# Shaping a nanobody against dynein light chain 2

The starting design is a 123-residue nanobody that lies along strands of its target, cytoplasmic dynein light chain 2. Its CDR2 region makes backbone hydrogen bonds and hydrophobic contacts, while CDR3 reaches a neighboring helix. All structures and binding outcomes here are computed, with no affinity measurements behind them.

Target: MSDRKAVIKNADMSEDMQQDAVDCATQAMEKYNIEKDIAAYIKKEFDKKYNPTWHCIVGRNFGSYVTHETKHFIYFYLGQVAILLFKSG

Starting nanobody: DVQLVESGGGLVQPGGSLRLSCVASGFTIRKYFMGWVRQAPGKGLEWVSYILTGGFLLYADSVEGRFAISRDNAKNTLYLQMNRLKPEDTAVYYCAKEYSDDVLLLGSPDGIAGQGTQVTVSS

Computed backbone of the complex, before any changes:
Amino acid sequence: MSDRKAVIKNADMSEDMQQDAVDCATQAMEKYNIEKDIAAYIKKEFDKKYNPTWHCIVGRNFGSYVTHETKHFIYFYLGQVAILLFKSG
Amino acid sequence: DVQLVESGGGLVQPGGSLRLSCVASGFTIRKYFMGWVRQAPGKGLEWVSYILTGGFLLYADSVEGRFAISRDNAKNTLYLQMNRLKPEDTAVYYCAKEYSDDVLLLGSPDGIAGQGTQVTVSS
């Protein structure tokens, strides 16, 4: 069984979009092991479903973030991996 | 040509402050993810902070609450305000330009183009 747990740290998007982001990240991590490929998969799926242009940052050891703009975004953990997904445009 | 010129490093005592600057030429920093990475003696690159398009700021665990990244788009300059410096902050600090269409890989050497600026924290 997967031990990955989703923890949403902050979001400015509908609950349905938040669930899509988590589901999409789960699928990406089942398919890819490399953070670059995981992020590319998530960005691509959101561009298709919710229109361009989405950016996805994936990594470990994120300390914090501060935003100056409150546009469509979600910041969440899936297991030990931090994911920031946001739309610019 | 893309150029990044880092400055502002120096020798400071623990608890001190420095402000690093990175003047960019050949591109407009507002259009790119920009960041700071550092390399301590005998170690690999460690990401420190990034400022993303859309205004998101990222900090590594080790500097959270002590460092503040900012930029001045009119001067095409990236800044890192470093407060409450510790000996473990001793490193060469590099400014990095990242292209953000797909993935930002934190700490990637591909965005480094300058010589860096030395920060030494020693009592």

Numbering is sequential along each chain, not an antibody scheme. Residues belong to the nanobody unless marked as the target's.

## Gly55→Tyr/Leu57→Tyr

Q: In CDR2, Gly55 grazes target Val66, Thr67 and His68, and Leu57 shares a backbone hydrogen bond with target Val66. What do two tyrosines do?

A: The variant is a comparable predicted binder, so the start remains the baseline. Tyr55 gains a backbone hydrogen bond to target Thr67 and rests against target Glu69 and Lys71, but position 57 loses its bond. Gain and loss may cancel.

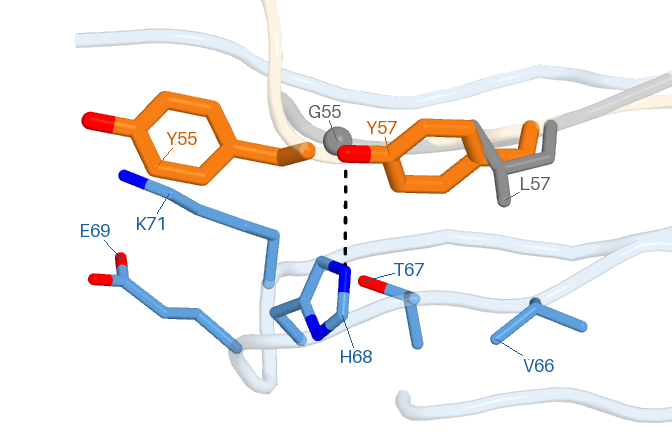
Gly55→Tyr/Leu57→Tyr, with old side chains gray, new ones orange, and target Val66 to Glu69 and Lys71 blue. The close-ups each come from a single predicted structure, whose polar contacts are dashed; the text follows the consensus of the predictions, so the two can differ.

## Gly55→Arg/Leu104→Ile

Q: Gly55 has little contact, while Leu104 in CDR3 leans on target Ile57. How do arginine and isoleucine compare?

A: Predicted binding is about level, and neither is kept. Arg55 forms a salt bridge with target Glu69. Ile104 retains the packing and adds a backbone bond to target Val58, but Leu106 leaves target Phe62, perhaps offsetting these gains.

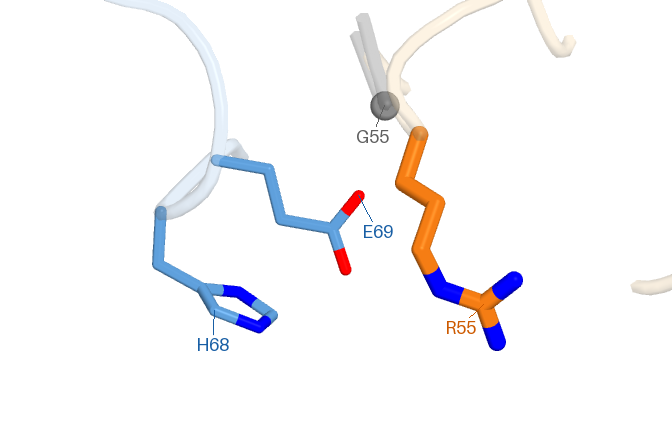
Gly55→Arg beside target His68 and Glu69.

## Asp101→Val

Q: Asp101 in CDR3 only brushes target His55. What happens with valine?

A: A poorer predicted binder results, with no reliable placement. So faint an original contact does not explain the loss.

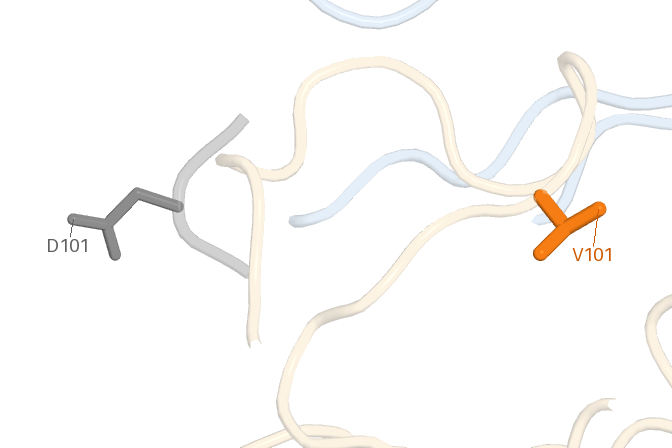
Asp101→Val laid onto the baseline pose, with no target residue close enough to draw.

## Phe56→Leu

Q: Phe56 in CDR2 nestles among target Tyr65, Thr67, Phe73, Leu84 and Phe86. How does leucine fare there?

A: It makes a poorer predicted binder, whose pose is uncertain. Leucine is hydrophobic too, but probably cannot match a broad ring in this aromatic patch.

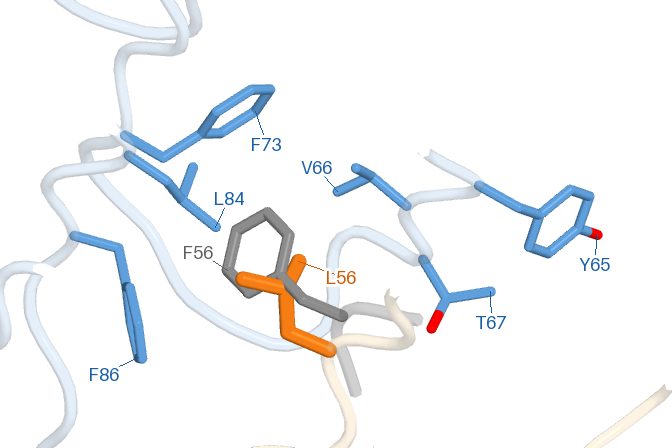
Phe56→Leu among target Tyr65, Phe73, Leu84 and Phe86.

## Phe56→Tyr/Tyr59→Arg

Q: Phe56 fills that patch, and Tyr59 pairs its backbone with target Gly63 and Ser64. What follows from replacing both?

A: This variant is a poorer predicted binder and cannot be placed confidently. Burying a hydroxyl at 56 may be costly, though either replacement could be responsible.

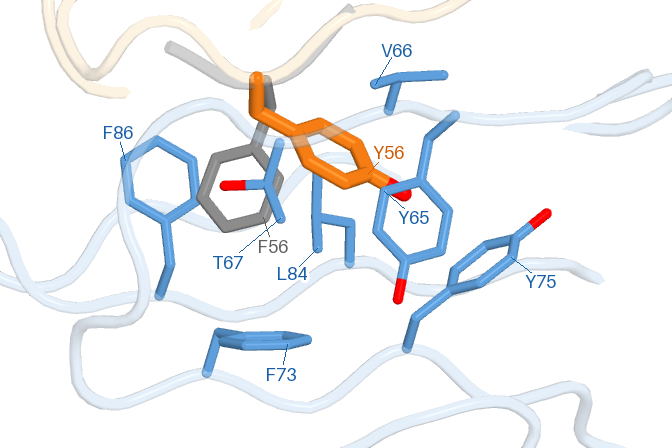
Phe56→Tyr laid onto the baseline pose, near target Phe73, Tyr75, Leu84 and Phe86.

## Leu58→Tyr/Val103→Gln

Q: Leu58 touches target Phe62, and Val103 meets the target helix at Lys36, Ala39 and Ala40. What about larger, more polar residues?

A: Together they give a poorer predicted binder, lacking a dependable pose. Either might crowd a close nonpolar contact.

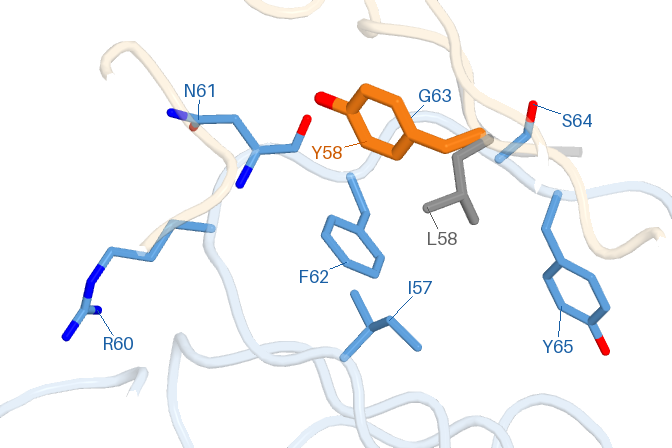
Leu58→Tyr laid onto the baseline pose, near target Ile57 and Arg60 to Tyr65.

## Asp101→Leu

Q: How does leucine serve in place of Asp101, which skims target His55?

A: Like valine, it yields a poorer predicted binder with unresolved placement. Aspartate may help shape CDR3 in a way nonpolar residues cannot.

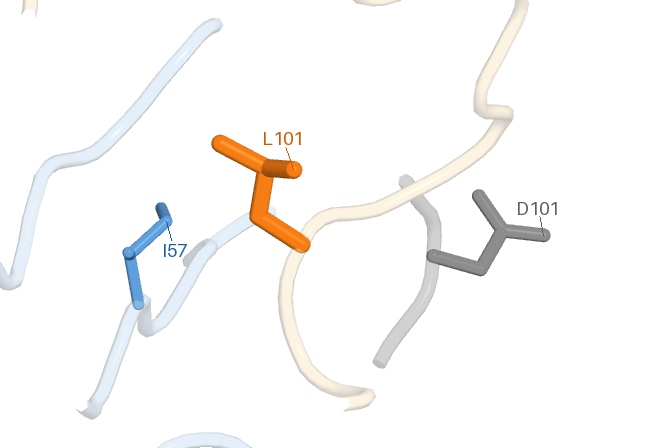
Asp101→Leu laid onto the baseline pose, near target Ile57.

## Leu52→Lys

Q: Leu52 in CDR2 lies against target Ile57 and Phe86. What does lysine do here?

A: The nanobody becomes a poorer predicted binder, and no trustworthy pose emerges. A charge is probably unwelcome between these hydrophobic surfaces.

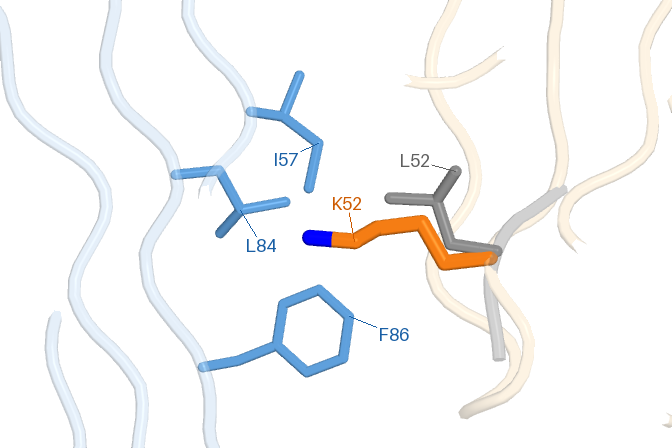
Leu52→Lys laid onto the baseline pose, facing target Ile57, Leu84 and Phe86.

## Leu52→Phe

Q: What if phenylalanine takes Leu52's place against target Ile57 and Phe86?

A: This is probably a poorer predicted binder. Its contacts are uncertain, but the rigid ring may be too bulky despite being hydrophobic.

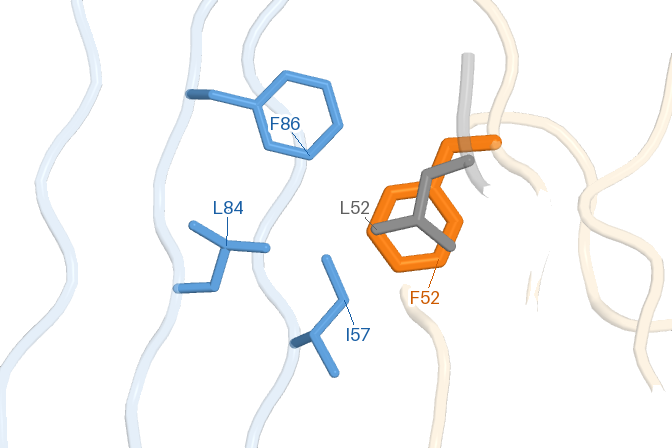
Leu52→Phe beside target Ile57, Leu84 and Phe86.

## Val103→Lys

Q: Val103 sits against target Lys36, Ala39 and Ala40. How does lysine compare?

A: It gives a poorer predicted binder with no settled pose. A long polar side chain may fit badly against the alanines, and target Lys36 could repel it.

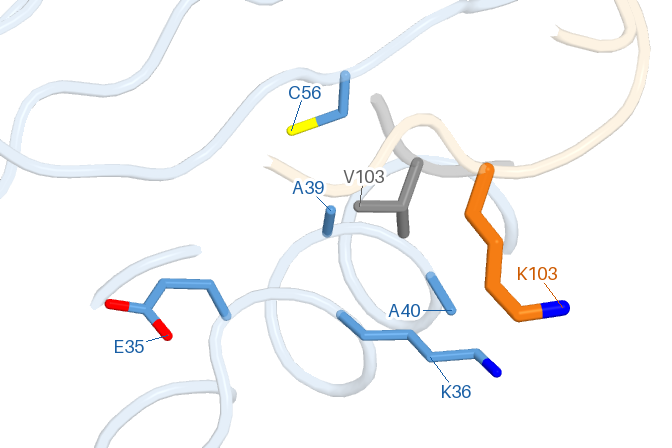
Val103→Lys near target Glu35, Lys36, Ala39 and Ala40.

## Leu52→His

Q: What comes of putting histidine where Leu52 meets target Ile57 and Phe86?

A: The result is a poorer predicted binder, again without clear placement. Taken with lysine and phenylalanine, this suggests the site prefers a moderately sized aliphatic group.

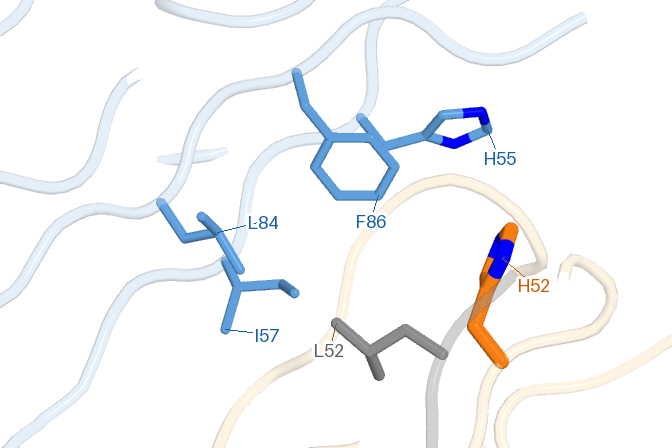
Leu52→His with target His55, Ile57, Leu84 and Phe86.

## Leu105→Val

Q: Leu105 in CDR3 has no lasting contact with the target. What does shortening it to valine do?

A: The variant is a far better predicted binder and becomes the baseline. Val105 rests against Glu35 and Lys36 of the target helix. Its compact, β-branched shape favors an extended backbone and may help seat the loop between helix and strand.

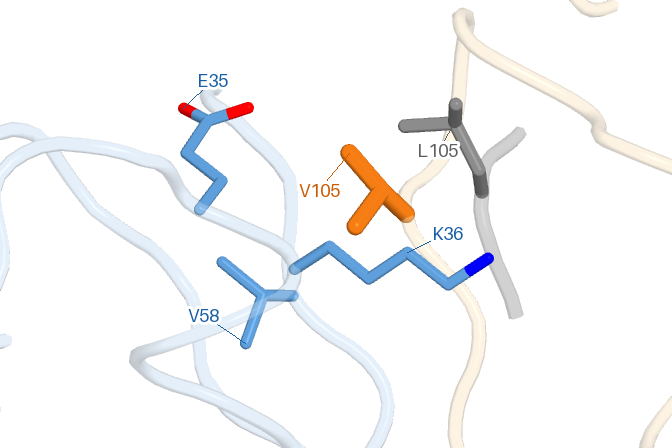
Leu105→Val beside target Glu35, Lys36 and Val58.

## Gly111→Leu

Q: Gly111, late in CDR3, makes no regular target contact. Does leucine change anything?

A: This is an equivalent predicted binder, and the baseline stands. Leu111 also stays off the target, although Val103 picks up contact with target Cys56.

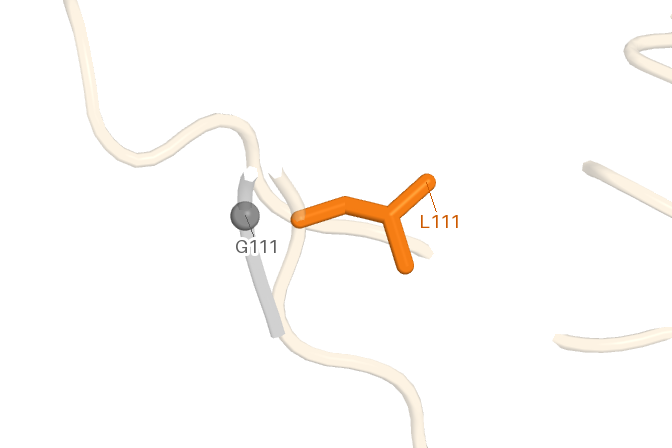
Gly111→Leu, with no target residue close enough to draw.

## Phe56→Gly/Tyr59→His

Q: Phe56 now touches target Thr70 as well as its earlier partners, and Tyr59 has a backbone bond to target Ser64. How do glycine and histidine fare?

A: The pair makes a poorer predicted binder. Both new residues merely graze the target, and Gly54 loses its bond to target Thr70, although Val103 reaches target Lys43. Emptying the aromatic patch likely contributes, but the replacements are not separated.

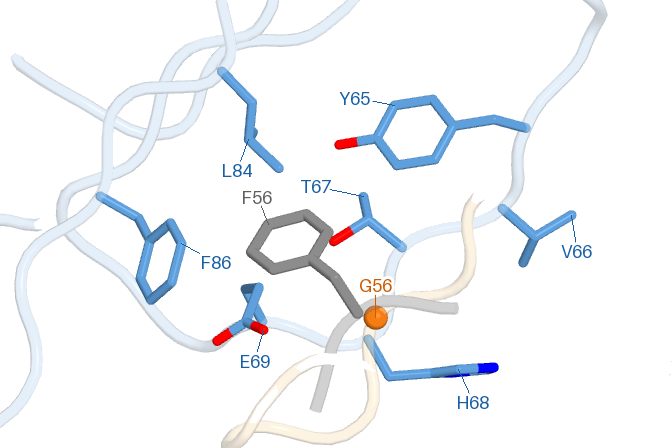
Phe56→Gly near target Tyr65 to Glu69, Leu84 and Phe86.

## Leu106→Phe

Q: Leu106 in CDR3 contacts target Ile57, Gly59 and Phe62, and its backbone bonds to target Val58. What does a ring do here?

A: Phenylalanine produces a poorer predicted binder. Only its contact with target Phe62 survives, though Gly55 gains a backbone bond to target Thr67. The ring may lift CDR3 off the strand.

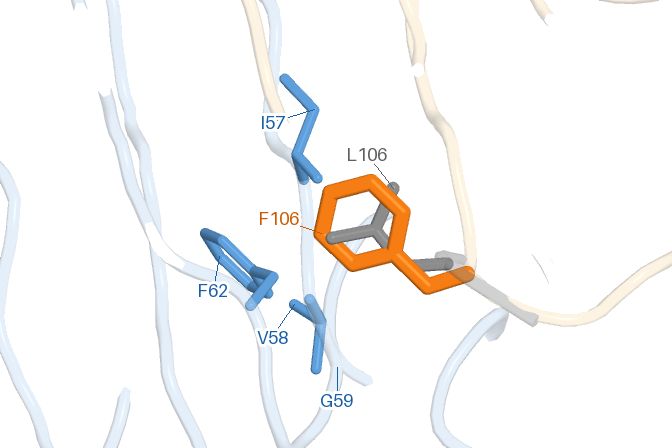
Leu106→Phe with target Ile57, Val58, Gly59 and Phe62.

## Asp101→Thr

Q: In this baseline, Asp101 makes a backbone hydrogen bond to target His55. How does threonine compare?

A: It is a poorer predicted binder. That bond disappears, as does the one from Gly54 to target Thr70. Since valine and leucine also lose ground, aspartate's charge or geometry probably matters.

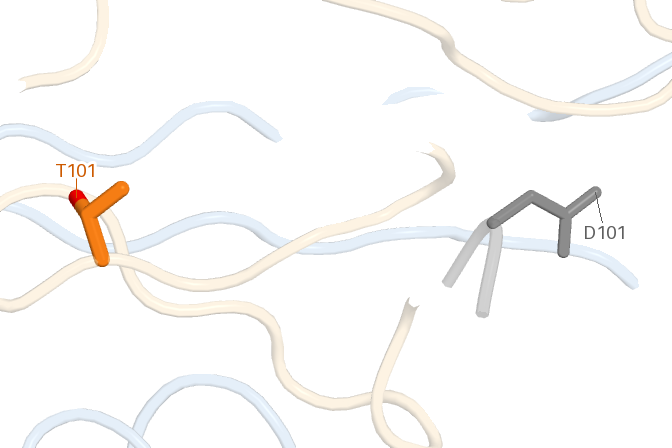
Asp101→Thr, with the old binder laid onto the new pose and no target residue close enough to draw.

## Phe33→Leu

Q: Phe33, at the end of CDR1, covers target His55, Ile57 and Phe86. What happens with leucine?

A: Out comes a poorer predicted binder. Leu33 keeps no steady contact, apparently lacking the ring's reach, and a new contact between Val103 and target Lys43 does not compensate.

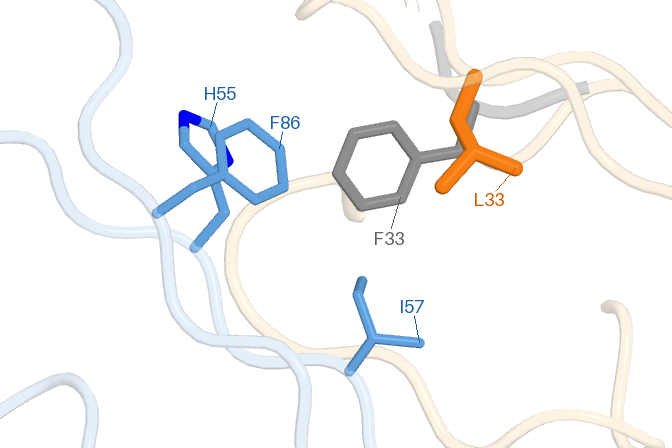
Phe33→Leu facing target His55, Ile57 and Phe86.

## Arg30→Ser/Ser100→Asp

Q: Neither Arg30 in CDR1 nor Ser100 in CDR3 consistently touches the target. What do serine and aspartate bring?

A: The variant is a better predicted binder, and both replacements are kept. Neither gains a steady contact, so contacts do not explain the result. A more negative charge might suit the target's lysines, but neither replacement can be credited alone.

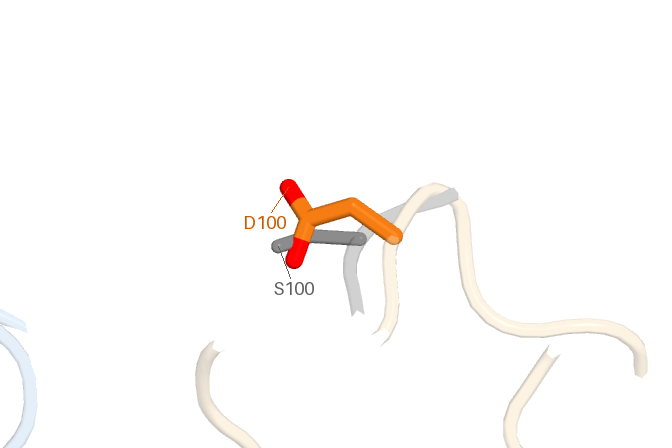
Ser100→Asp, with no target residue close enough to draw.

## The resulting design

The best design carries Arg30→Ser/Ser100→Asp/Leu105→Val. It is a far better predicted binder than the start, with an interface modelled at moderate confidence.

Final nanobody: DVQLVESGGGLVQPGGSLRLSCVASGFTISKYFMGWVRQAPGKGLEWVSYILTGGFLLYADSVEGRFAISRDNAKNTLYLQMNRLKPEDTAVYYCAKEYDDDVLVLGSPDGIAGQGTQVTVSS

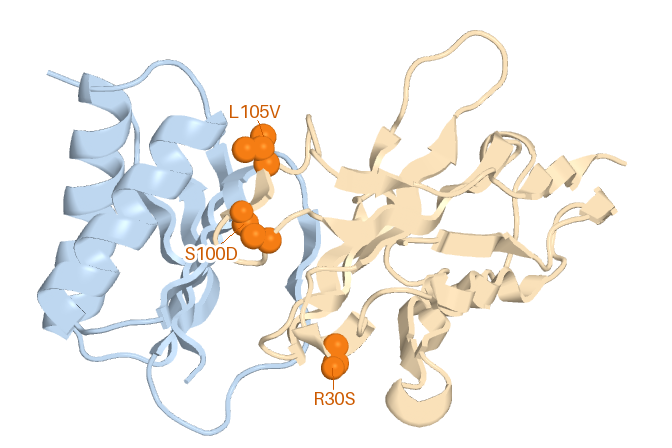
The final complex, with the target pale blue, the nanobody pale orange and the replaced side chains as orange spheres.

## What this target wants

The predictions favor closely fitted hydrophobic groups on the target's strands: phenylalanine at 33 and 56, and leucine at 52 and 106. Trp47 and Leu58 add packing against target Phe62.

Backbone hydrogen bonds hold two stretches of the target. Leu57 and Tyr59 pair with target Tyr65 and Gly63, while Asp102, Leu104 and Leu106 run along target Cys56 and Val58.

Against the helix, compact valines are favored at 103 and 105, the latter giving the largest predicted gain. Acidic residues also feature: Asp102 and Asp110 form salt bridges with target Lys43 and Lys36, respectively, Asp101 outperforms every alternative tried, and Ser30 with Asp100 helps as a pair.

The predictions argue against shrinking the rings at 33 or 56, adding a ring at 106 or probably at 52, placing lysine at 52 or 103, and treating a residue as dispensable just because it hardly touches the target.